# Nanobody mutations at the surface of a glutaredoxin-like domain

Target, a glutaredoxin-like domain (DUF836) from Moraxella cuniculi: MSTILSPSTRLILAQLNTNKHLLSHAHPDGTQIIAEILACFTTTHAAKTWYLLGTDGCHLCQIATQTVNQALSIITNPPTLATLDLSDSSDLLLVDMLGSSIPILIANNRLLCYPFGLMDITQIINP

Starting nanobody: DVQLVESGGGLVQPGGSLRLSCAASESSFRLTTQAWYRQGPGEQRELVAVIKKDGGANYADSVKGRFTISRDNAKNMVYLLMSNLRPEDTAVYYCNRLFGEPWGQGTQVTVSS

Here is the predicted structure of the unmutated complex.
Amino acid sequence: MSTILSPSTRLILAQLNTNKHLLSHAHPDGTQIIAEILACFTTTHAAKTWYLLGTDGCHLCQIATQTVNQALSIITNPPTLATLDLSDSSDLLLVDMLGSSIPILIANNRLLCYPFGLMDITQIINP
Amino acid sequence: DVQLVESGGGLVQPGGSLRLSCAASESSFRLTTQAWYRQGPGEQRELVAVIKKDGGANYADSVKGRFTISRDNAKNMVYLLMSNLRPEDTAVYYCNRLFGEPWGQGTQVTVSS
């Protein structure tokens, strides 16, 4: 039984397999959902940090990292991009729920499931 | 083709112990995160434990402190030592690489008095 992910967060995350865009736009519970996800990892909560959630041996995760870095390279004072390995989650329910959706970009209280491109990332920066 | 052979299941009383084994035929075993999953009667398959190639392990809350995952890279083996077993641990247990396919036949664990 997960003690980090609230019941409401679990219900919303369970929908990602059938609605991968559910959290790609502003969502009333988005801040809470992302905070609960990040609490499963050893992270520093430095200001303006984006997270790319993936795993070792994930070819799409390498492509996604390159795409995000390209988008950030043209921005003045860009956020830091940090990577998280989903298998490092302290809550294995999270691993189960998100495993089919990686790579996932966590940015600006949004959660973008791959595939995403430069235009999708630009919309997060300049909505 | 990848072949996964789970073994070591059986009938055990509550509080008992079992050690499950997983033999993998693929030499890339040493390069991947390995996992045990289980599926109880009428339930969806759930992730129980993971072990990274360097030996770092993590567990579902329901089994923390009772189950231990380990690996032997030289033999392409993964193990699950289950202690203090409870009736709710009754399930078919499967091994695989994390997020892997296909599945083996699994090994049945039944915890009952």
């Amino acid at each position: 039984m997960s003690t980090i992910l609230s019941p409401s967060t679990r219900l919303i995350l369970a929908q990602l397999n059938t609605n991968k865009h559910l959290l790609s736009h502003a969502h009333p519970d988005g801040t809470q959902i992302i905070a609960e996800i990040l609490a499963c990892f050893t992270t520093t909560h430095a200001a303006k940090t984006w997270y790319l959630l993936g795993t070792d041996g994930c070819h799409l995760c390498q492509i996604a990292t390159q795409t995000v870095n390209q988008a950030l390279s043209i921005i003045t004072n860009p956020p830091t991009l940090a990577t998280l390995d989903l298998s490092d989650s302290s809550d294995l329910l999270l691993v189960d729920m998100l495993g089919s959706s990686i790579p996932i970009l966590i940015a600006n209280n949004r959660l973008l499931c791959y595939p995403f491109g430069l235009m999708d990332i630009t919309q997060i920066i300049n909505p | 083709d990848v072949q996964l052979v789970e073994s070591g299941g059986g009938l055990v009383q509550p509080g008992g112990s079992l050690r499950l084994s997983c033999a993998a035929s693929e030499s890339s075993f040493r390069l991947t995160t390995q996992a045990w999953y289980r599926q109880g009667p009428g339930e969806q398959r759930e992730l129980v434990a993971v072990i990274k190639k360097d030996g770092g392990a993590n567990y579902a809350d329901s089994v923390k402190g009772r189950f231990t995952i380990s690996r032997d890279n030289a033999k392409n083996m993964v193990y699950l030592l289950m202690s203090n077993l409870r009736p709710e641990d009754t399930a078919v247990y499967y091994c695989n690489r994390l997020f892997g396919e296909p599945w083996g036949q699994g090994t049945q664990v039944t915890v009952s008095s």

The site combines an acidic patch, target D85 and D88, with a hydrophobic helical surface at target L92 and V95. Binder K52 forms salt bridges with the patch, binder L47, V50, L98 and F99 cover the hydrophobic surface, and binder N58 hydrogen-bonds to the backbone of target S89.

All structures and mutation effects are computed predictions, not measurements. Each round is compared with the reference, the best design so far.

## CDR2 and the surface around target D88

Following G56->R in round 1, the complex is predicted to be more stable. The CDR2 glycine has no steady contact, whereas arginine forms a salt bridge with target D88, and binder K52 gains a hydrogen bond to target S87. Added positive charge plausibly suits this acidic patch. The mutation is carried forward.

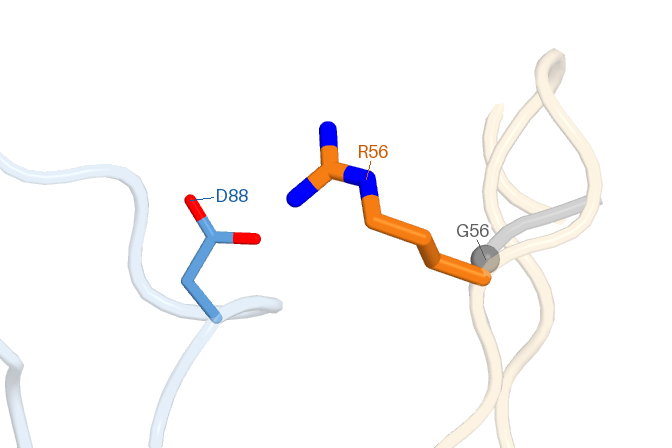
G56->R beside target D88, with the old side chain gray, the new one orange and target residues blue. Throughout, dashed lines are the polar contacts of just the one model drawn; only those that persist from model to model count as bonds in the text.

In round 2, the model indicates that K52->F greatly weakens the interface. The variant cannot be placed reliably, so its contacts are unknown, but phenylalanine cannot reproduce lysine's salt bridges to target D85 and D88 or its hydrogen bond to S87. The reference is unchanged.

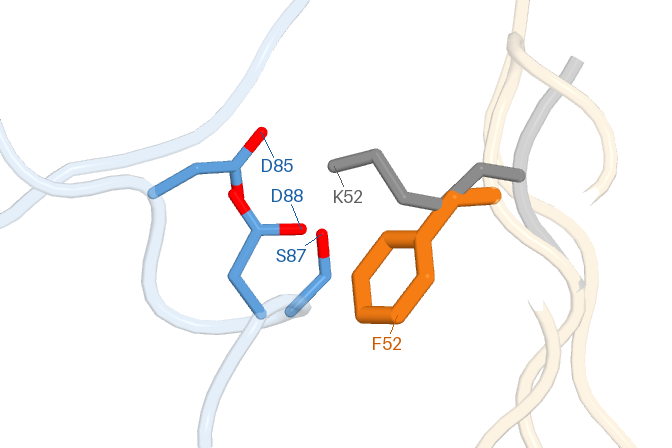
K52->F, overlaid on the earlier pose, with target D85, S87 and D88.

In round 3, L31->Y + V50->L + L98->I is expected to strengthen binding. The longer L50 keeps valine's contact with target L92 and also reaches target S87. In CDR3, I98 only grazes target S87 and V95, which leucine rests against, while CDR1 position 31 has no steady contact either way. Better filling at position 50 is a possible cause, though not isolated here. All three mutations enter the reference.

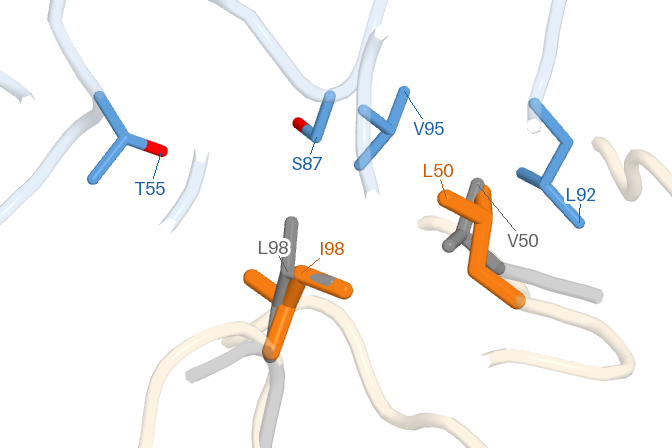
V50->L and L98->I with target T55, S87, L92 and V95.

Round 4 modifies the binder through K52->S, and predicted affinity falls. Short, neutral serine keeps none of the links to target D85, S87 and D88, suggesting that lysine's reach and charge matter. K52 is retained.

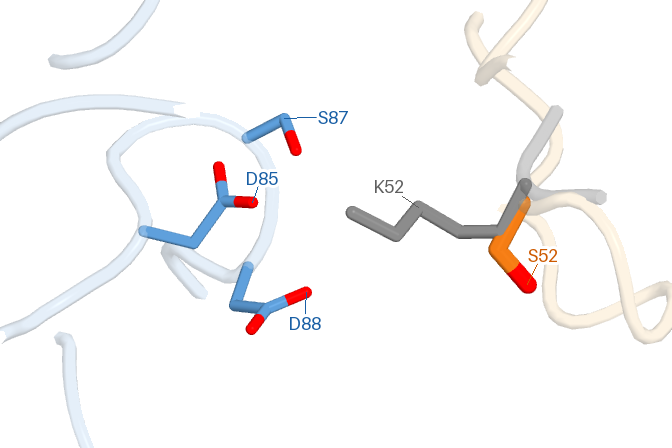
K52->S with target D85, S87 and D88.

Following L50->S in round 5, the modelled complex is much less stable. Serine gives up leucine's packing against target S87 and L92, and binder N58 loses a hydrogen bond to the target S90 backbone. Although binder K52 gains packing against target D88, the small polar residue probably leaves the interface underfilled. L50 stays.

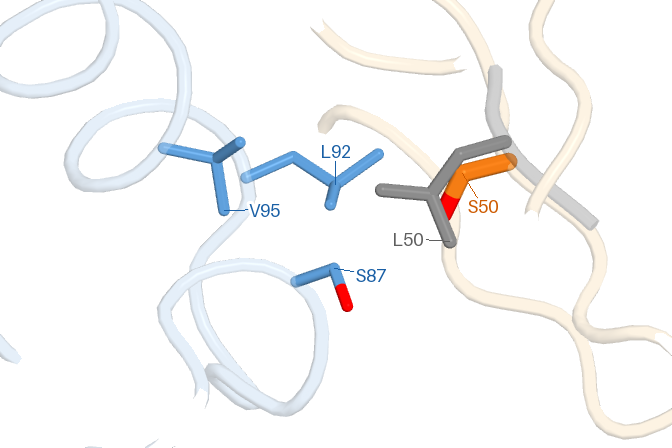
L50->S with target S87, L92 and V95.

In round 6, the model finds that K52->P + N58->D severely weakens the interface. No dependable binding geometry emerges. Proline removes the charge that pairs with target D85 and D88, while aspartate puts an acid where asparagine bonds to the backbone of target S89 and S90. Either could be responsible, and neither is kept.

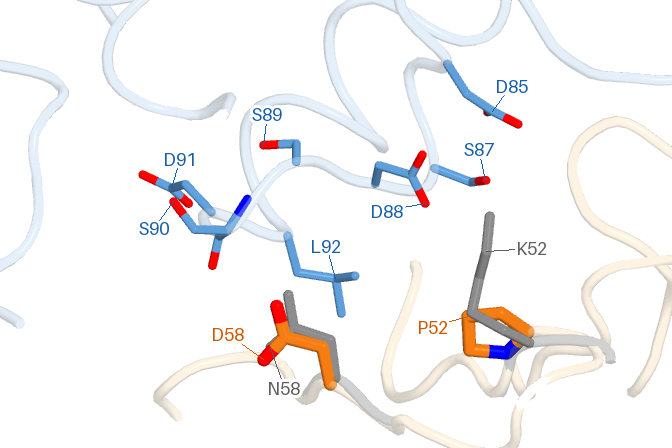
K52->P and N58->D, overlaid on the earlier pose, with target residues including D85, D88, S89 and S90.

The expectation in round 7 is that L50->V + K53->S weakens binding. Valine touches target L92 but no longer S87. Binder K52 and N58 lose their hydrogen bonds to target S87 and S90, respectively, and binder L47 loses packing against target D96. Position 53 has no steady contact before or after, making the shorter residue at 50 the likelier cause. Both mutations are dropped.

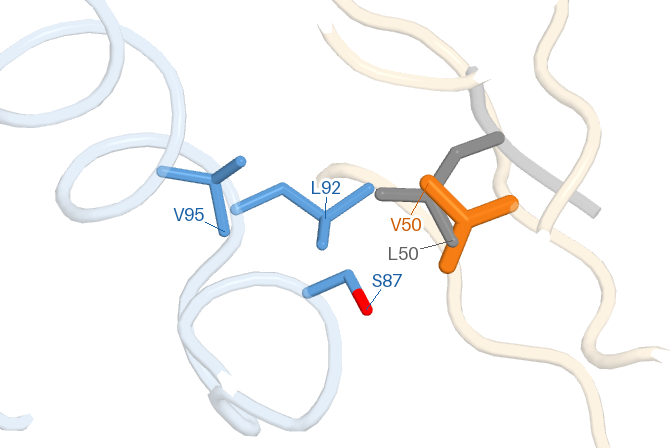
L50->V with target S87, L92 and V95.

## CDR3, CDR2 and the target loops at T55 and S87

Round 8 introduces K52->H + Y59->W + I98->Y, and predicted affinity falls sharply. The variant has no reliable placement. Mostly neutral histidine is probably a poor partner for target D85 and D88. The larger rings at 59 and 98 may also crowd what are light contacts with target L92 and with S87 and V95. These effects cannot be separated, and the reference stands.

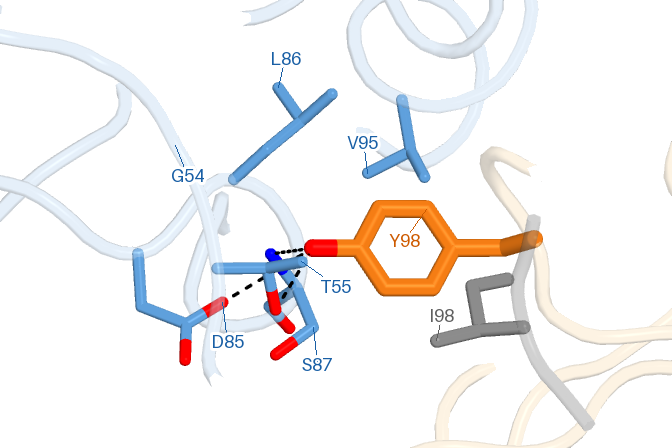
I98->Y with target residues including T55, L86, S87 and V95.

Following Q34->R + F99->T in round 9, the computed complex is more stable. Binder position 34 has no steady contact in either form. Binder F99 lies against target T55, L86, V95, G99 and I102, of which threonine keeps only I102. Meanwhile, binder T33 gains packing and a hydrogen bond with target S87, and binder L50 reaches target V95, although binder N58 loses its bond to target S90.

Removing the ring may let neighboring residues settle closer, but a contribution from R34 cannot be excluded. Both mutations are carried forward. In this new reference, binder I98 sits against target T55, L86, S87 and V95, and binder K53 pairs with target D56.

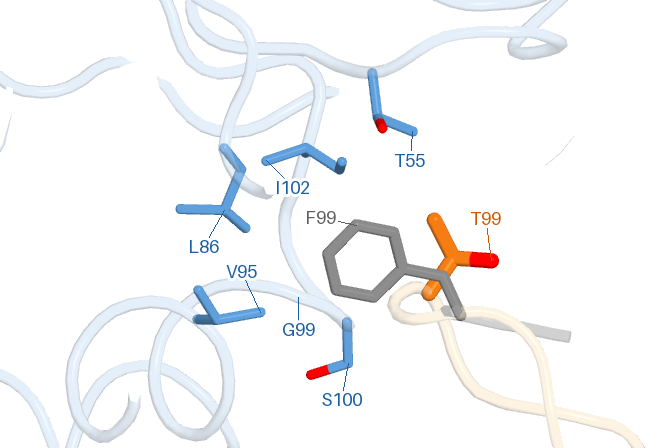
F99->T with target T55, L86, V95, G99, S100 and I102.

In round 10, the model indicates that K53->D + I98->L greatly weakens the interface. The salt bridge to target D56 becomes a close approach of like charges. Leucine keeps target S87 and V95 but loses T55 and L86. Repulsion and poorer fit may both contribute, and the pair is discarded.

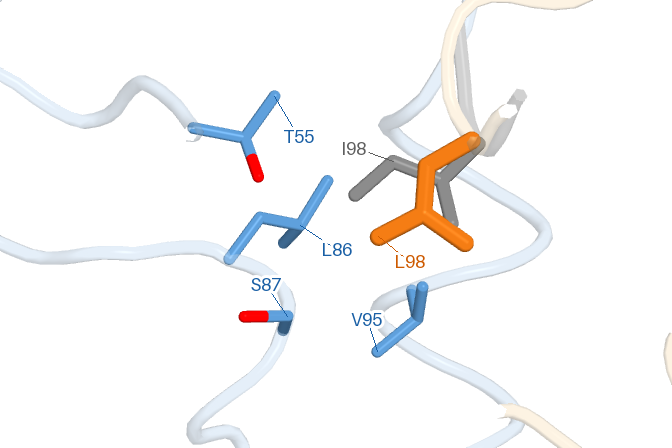
I98->L with target T55, L86, S87 and V95.

In round 11, K53->P is expected to leave binding about unchanged. Proline rests against target D56 in place of the salt bridge, and binder T33 gains a hydrogen bond to the same aspartate. Positive charge at 53 thus appears dispensable, perhaps because these contacts compensate. The reference keeps K53.

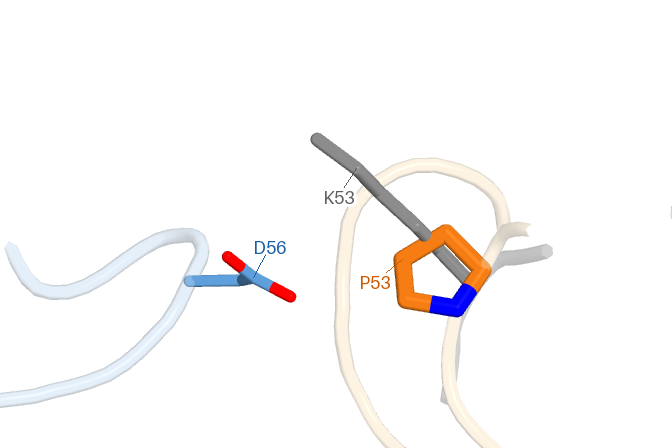
K53->P beside target D56.

Round 12 alters the binder through R56->S, and predicted affinity holds roughly steady. In this reference, arginine only brushes target D88, so little is lost when serine makes no steady contact. Binder K52 gains packing against target S87, and binder D61 bonds to the target M1 backbone. The early benefit of R56 seems to depend on the surrounding design. The reference keeps R56.

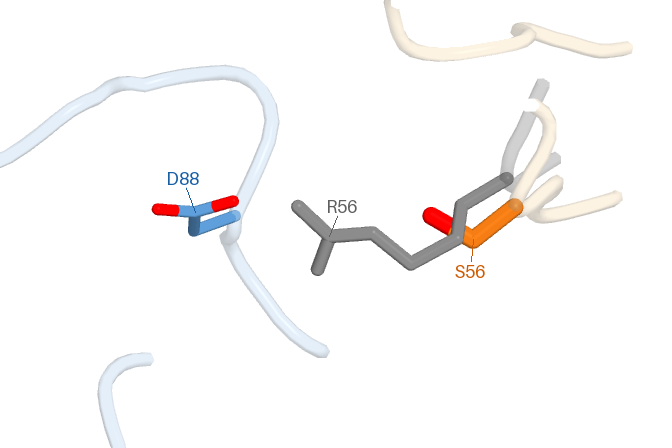
R56->S beside target D88.

## CDR1 and its neighbors around target S87 and L92

Following T33->I + N58->R in round 13, the complex is predicted to be much less stable. Isoleucine still touches target S87 but lacks the hydroxyl to bond with it, and binder L50 loses target V95. Arginine preserves the contacts with target S89 and L92 and adds a bond to the S87 backbone. The missing hydroxyl or arginine's bulk could explain the decline. Neither mutation is adopted.

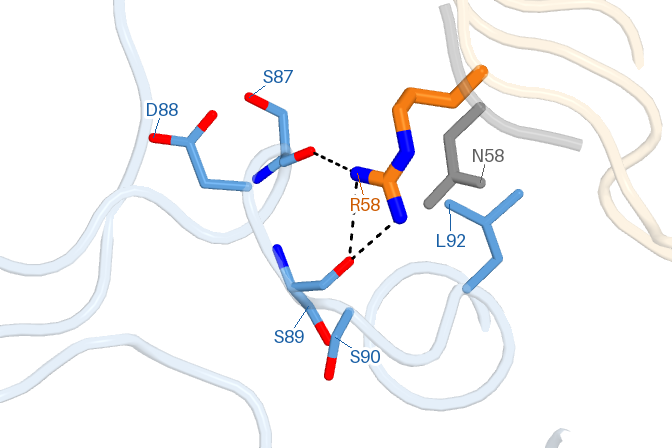
N58->R with target S87, D88, S89, S90 and L92.

In round 14, the model finds that T32->S + K53->S + T99->Y weakens the interface. Binder S32 only skims target D56 and G57, where threonine fits against G57, and binder S53 loses the salt bridge to target D56. Tyrosine keeps target I102 and adds T55, C58 and a bond to the G57 backbone. These extra contacts do not yield a better design, though no single mutation can be blamed. The reference stands.

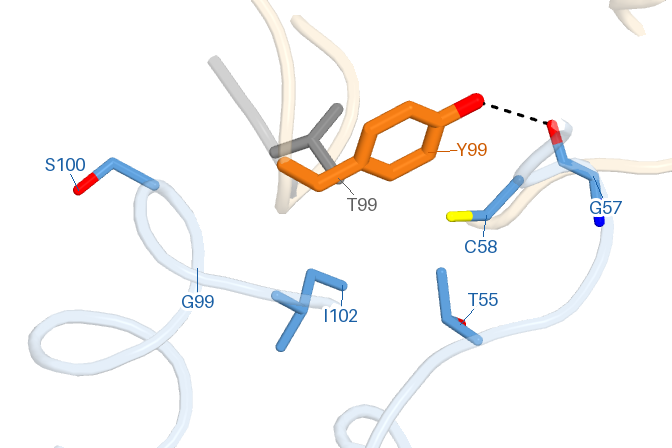
T99->Y with target residues including T55, G57, C58 and I102.

The expectation in round 15 is that Y31->K + L50->V + I98->L weakens binding greatly. Binder position 31 stays in marginal contact with target D56 and G57. Valine loses target S87 and V95, and leucine loses target T55 and L86. Reduced packing at these two positions is the likeliest explanation, and the variant is set aside.

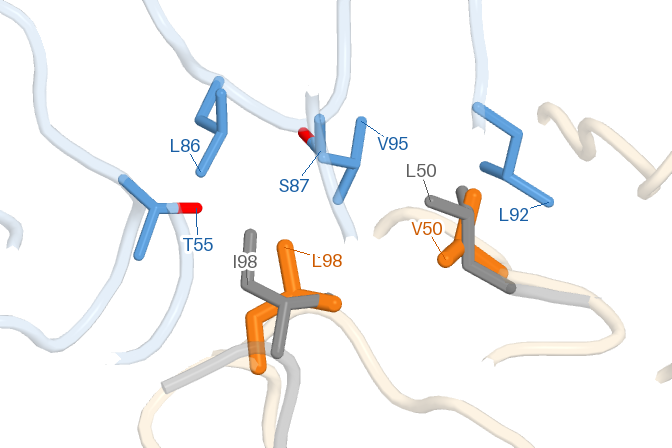
L50->V and I98->L with target T55, L86, S87, L92 and V95.

Round 16 introduces T33->G, and predicted affinity falls. Without a side chain, position 33 loses its hydrogen bond and packing with target S87, and binder L50 again loses target V95. This single mutation suggests that threonine both holds S87 and supports the adjacent packing. T33 stays.

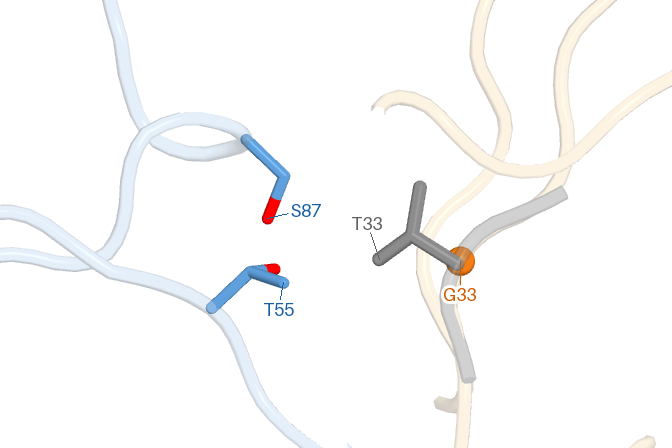
T33->G with target T55 and S87.

Following Y59->V in round 17, the modelled complex is about equally stable. Both side chains make only glancing contact with target L92, so the ring appears to add little. The reference keeps Y59.

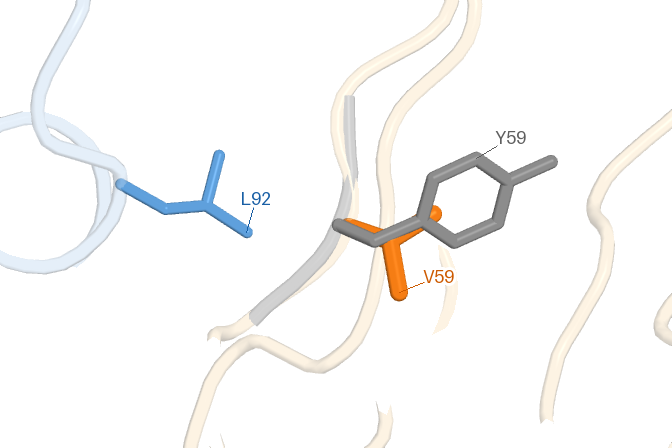
Y59->V beside target L92.

In round 18, the model indicates that T33->N + L50->T + N58->V severely weakens the interface. Binder N33 hydrogen-bonds to target T55, D85 and S87, while binder Y31, K52 and K53 gain contacts with target G57, D88 and D56, respectively. However, binder T50 scarcely reaches target S87 and L92 and loses V95, and binder V58 keeps target L92 without the S89 backbone bond. The new polar contacts apparently cannot offset these losses, and none of the mutations is kept.

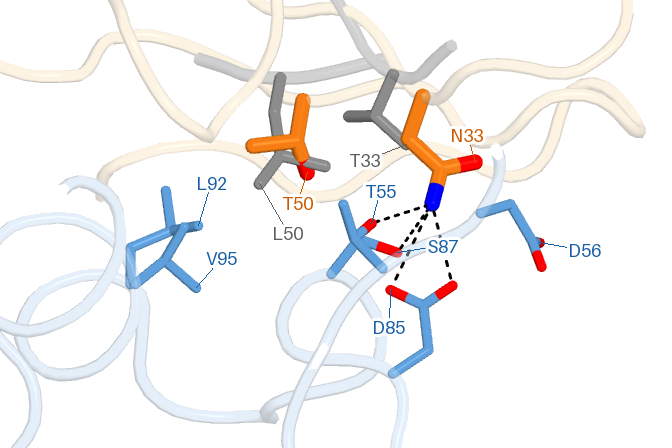
T33->N and L50->T with target T55, D56, D85, S87, L92 and V95.

In round 19, I98->H is expected to weaken binding greatly. Histidine still contacts target T55, S87 and V95 and adds a hydrogen bond to T55, while binder R97 bonds to the backbone of target D56 and G57. Contact with target L86 is lost. A flat, polar ring probably fits this partly hydrophobic spot less well than branched isoleucine. I98 is retained.

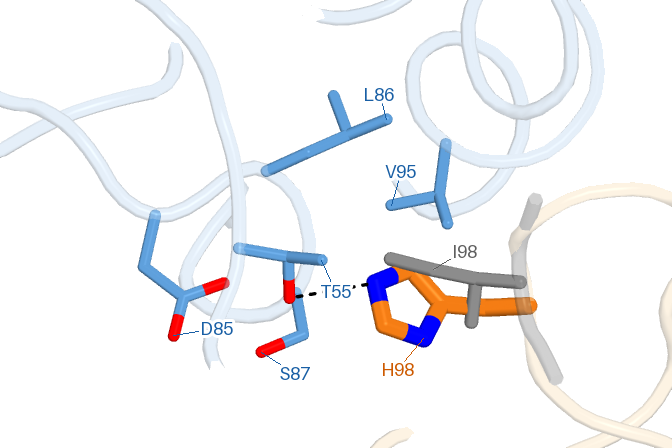
I98->H with target T55, D85, L86, S87 and V95.

## The whole interface

The best design is the reference from round 9, carrying L31->Y + Q34->R + V50->L + G56->R + L98->I + F99->T. Its interface is modelled with confidence and is predicted to be far better than that of the starting nanobody.

Final nanobody: DVQLVESGGGLVQPGGSLRLSCAASESSFRYTTRAWYRQGPGEQRELVALIKKDGRANYADSVKGRFTISRDNAKNMVYLLMSNLRPEDTAVYYCNRITGEPWGQGTQVTVSS

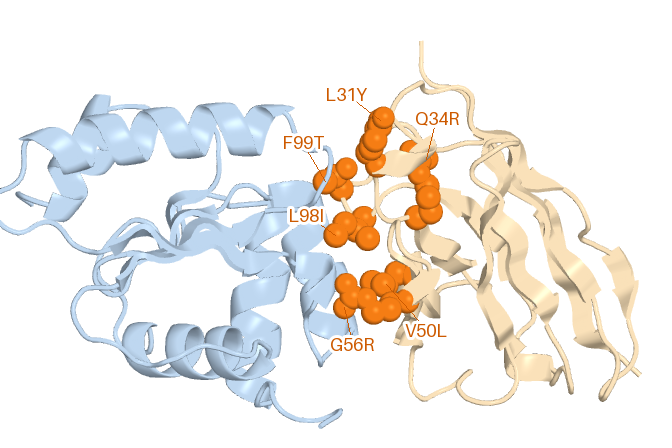
The final complex, with the target pale blue, the binder pale orange and side chains that differ from the start as orange spheres.

The predictions favor a binder that surrounds target S87 with well-fitted side chains. Lysine at binder position 52 pairs with target D85 and D88, and threonine at 33 hydrogen-bonds to S87 itself. Leucine at 50 and isoleucine at 98 together cover target T55, L86, L92 and V95. Binder L47 and N58 add packing and backbone hydrogen bonds, although L47 is never varied and N58 never alone. A small residue at 99 appears suitable, on evidence from combined mutations only.

Binder positions 53, 56 and 59 each tolerate a substitution, though an acid at 53, facing target D56, is probably best avoided. The predictions disfavor replacing K52, stripping the side chain from T33, shortening L50 or making it polar, and putting a ring at 98. Extra hydrogen bonds do not appear to make up for lost aliphatic packing at this site.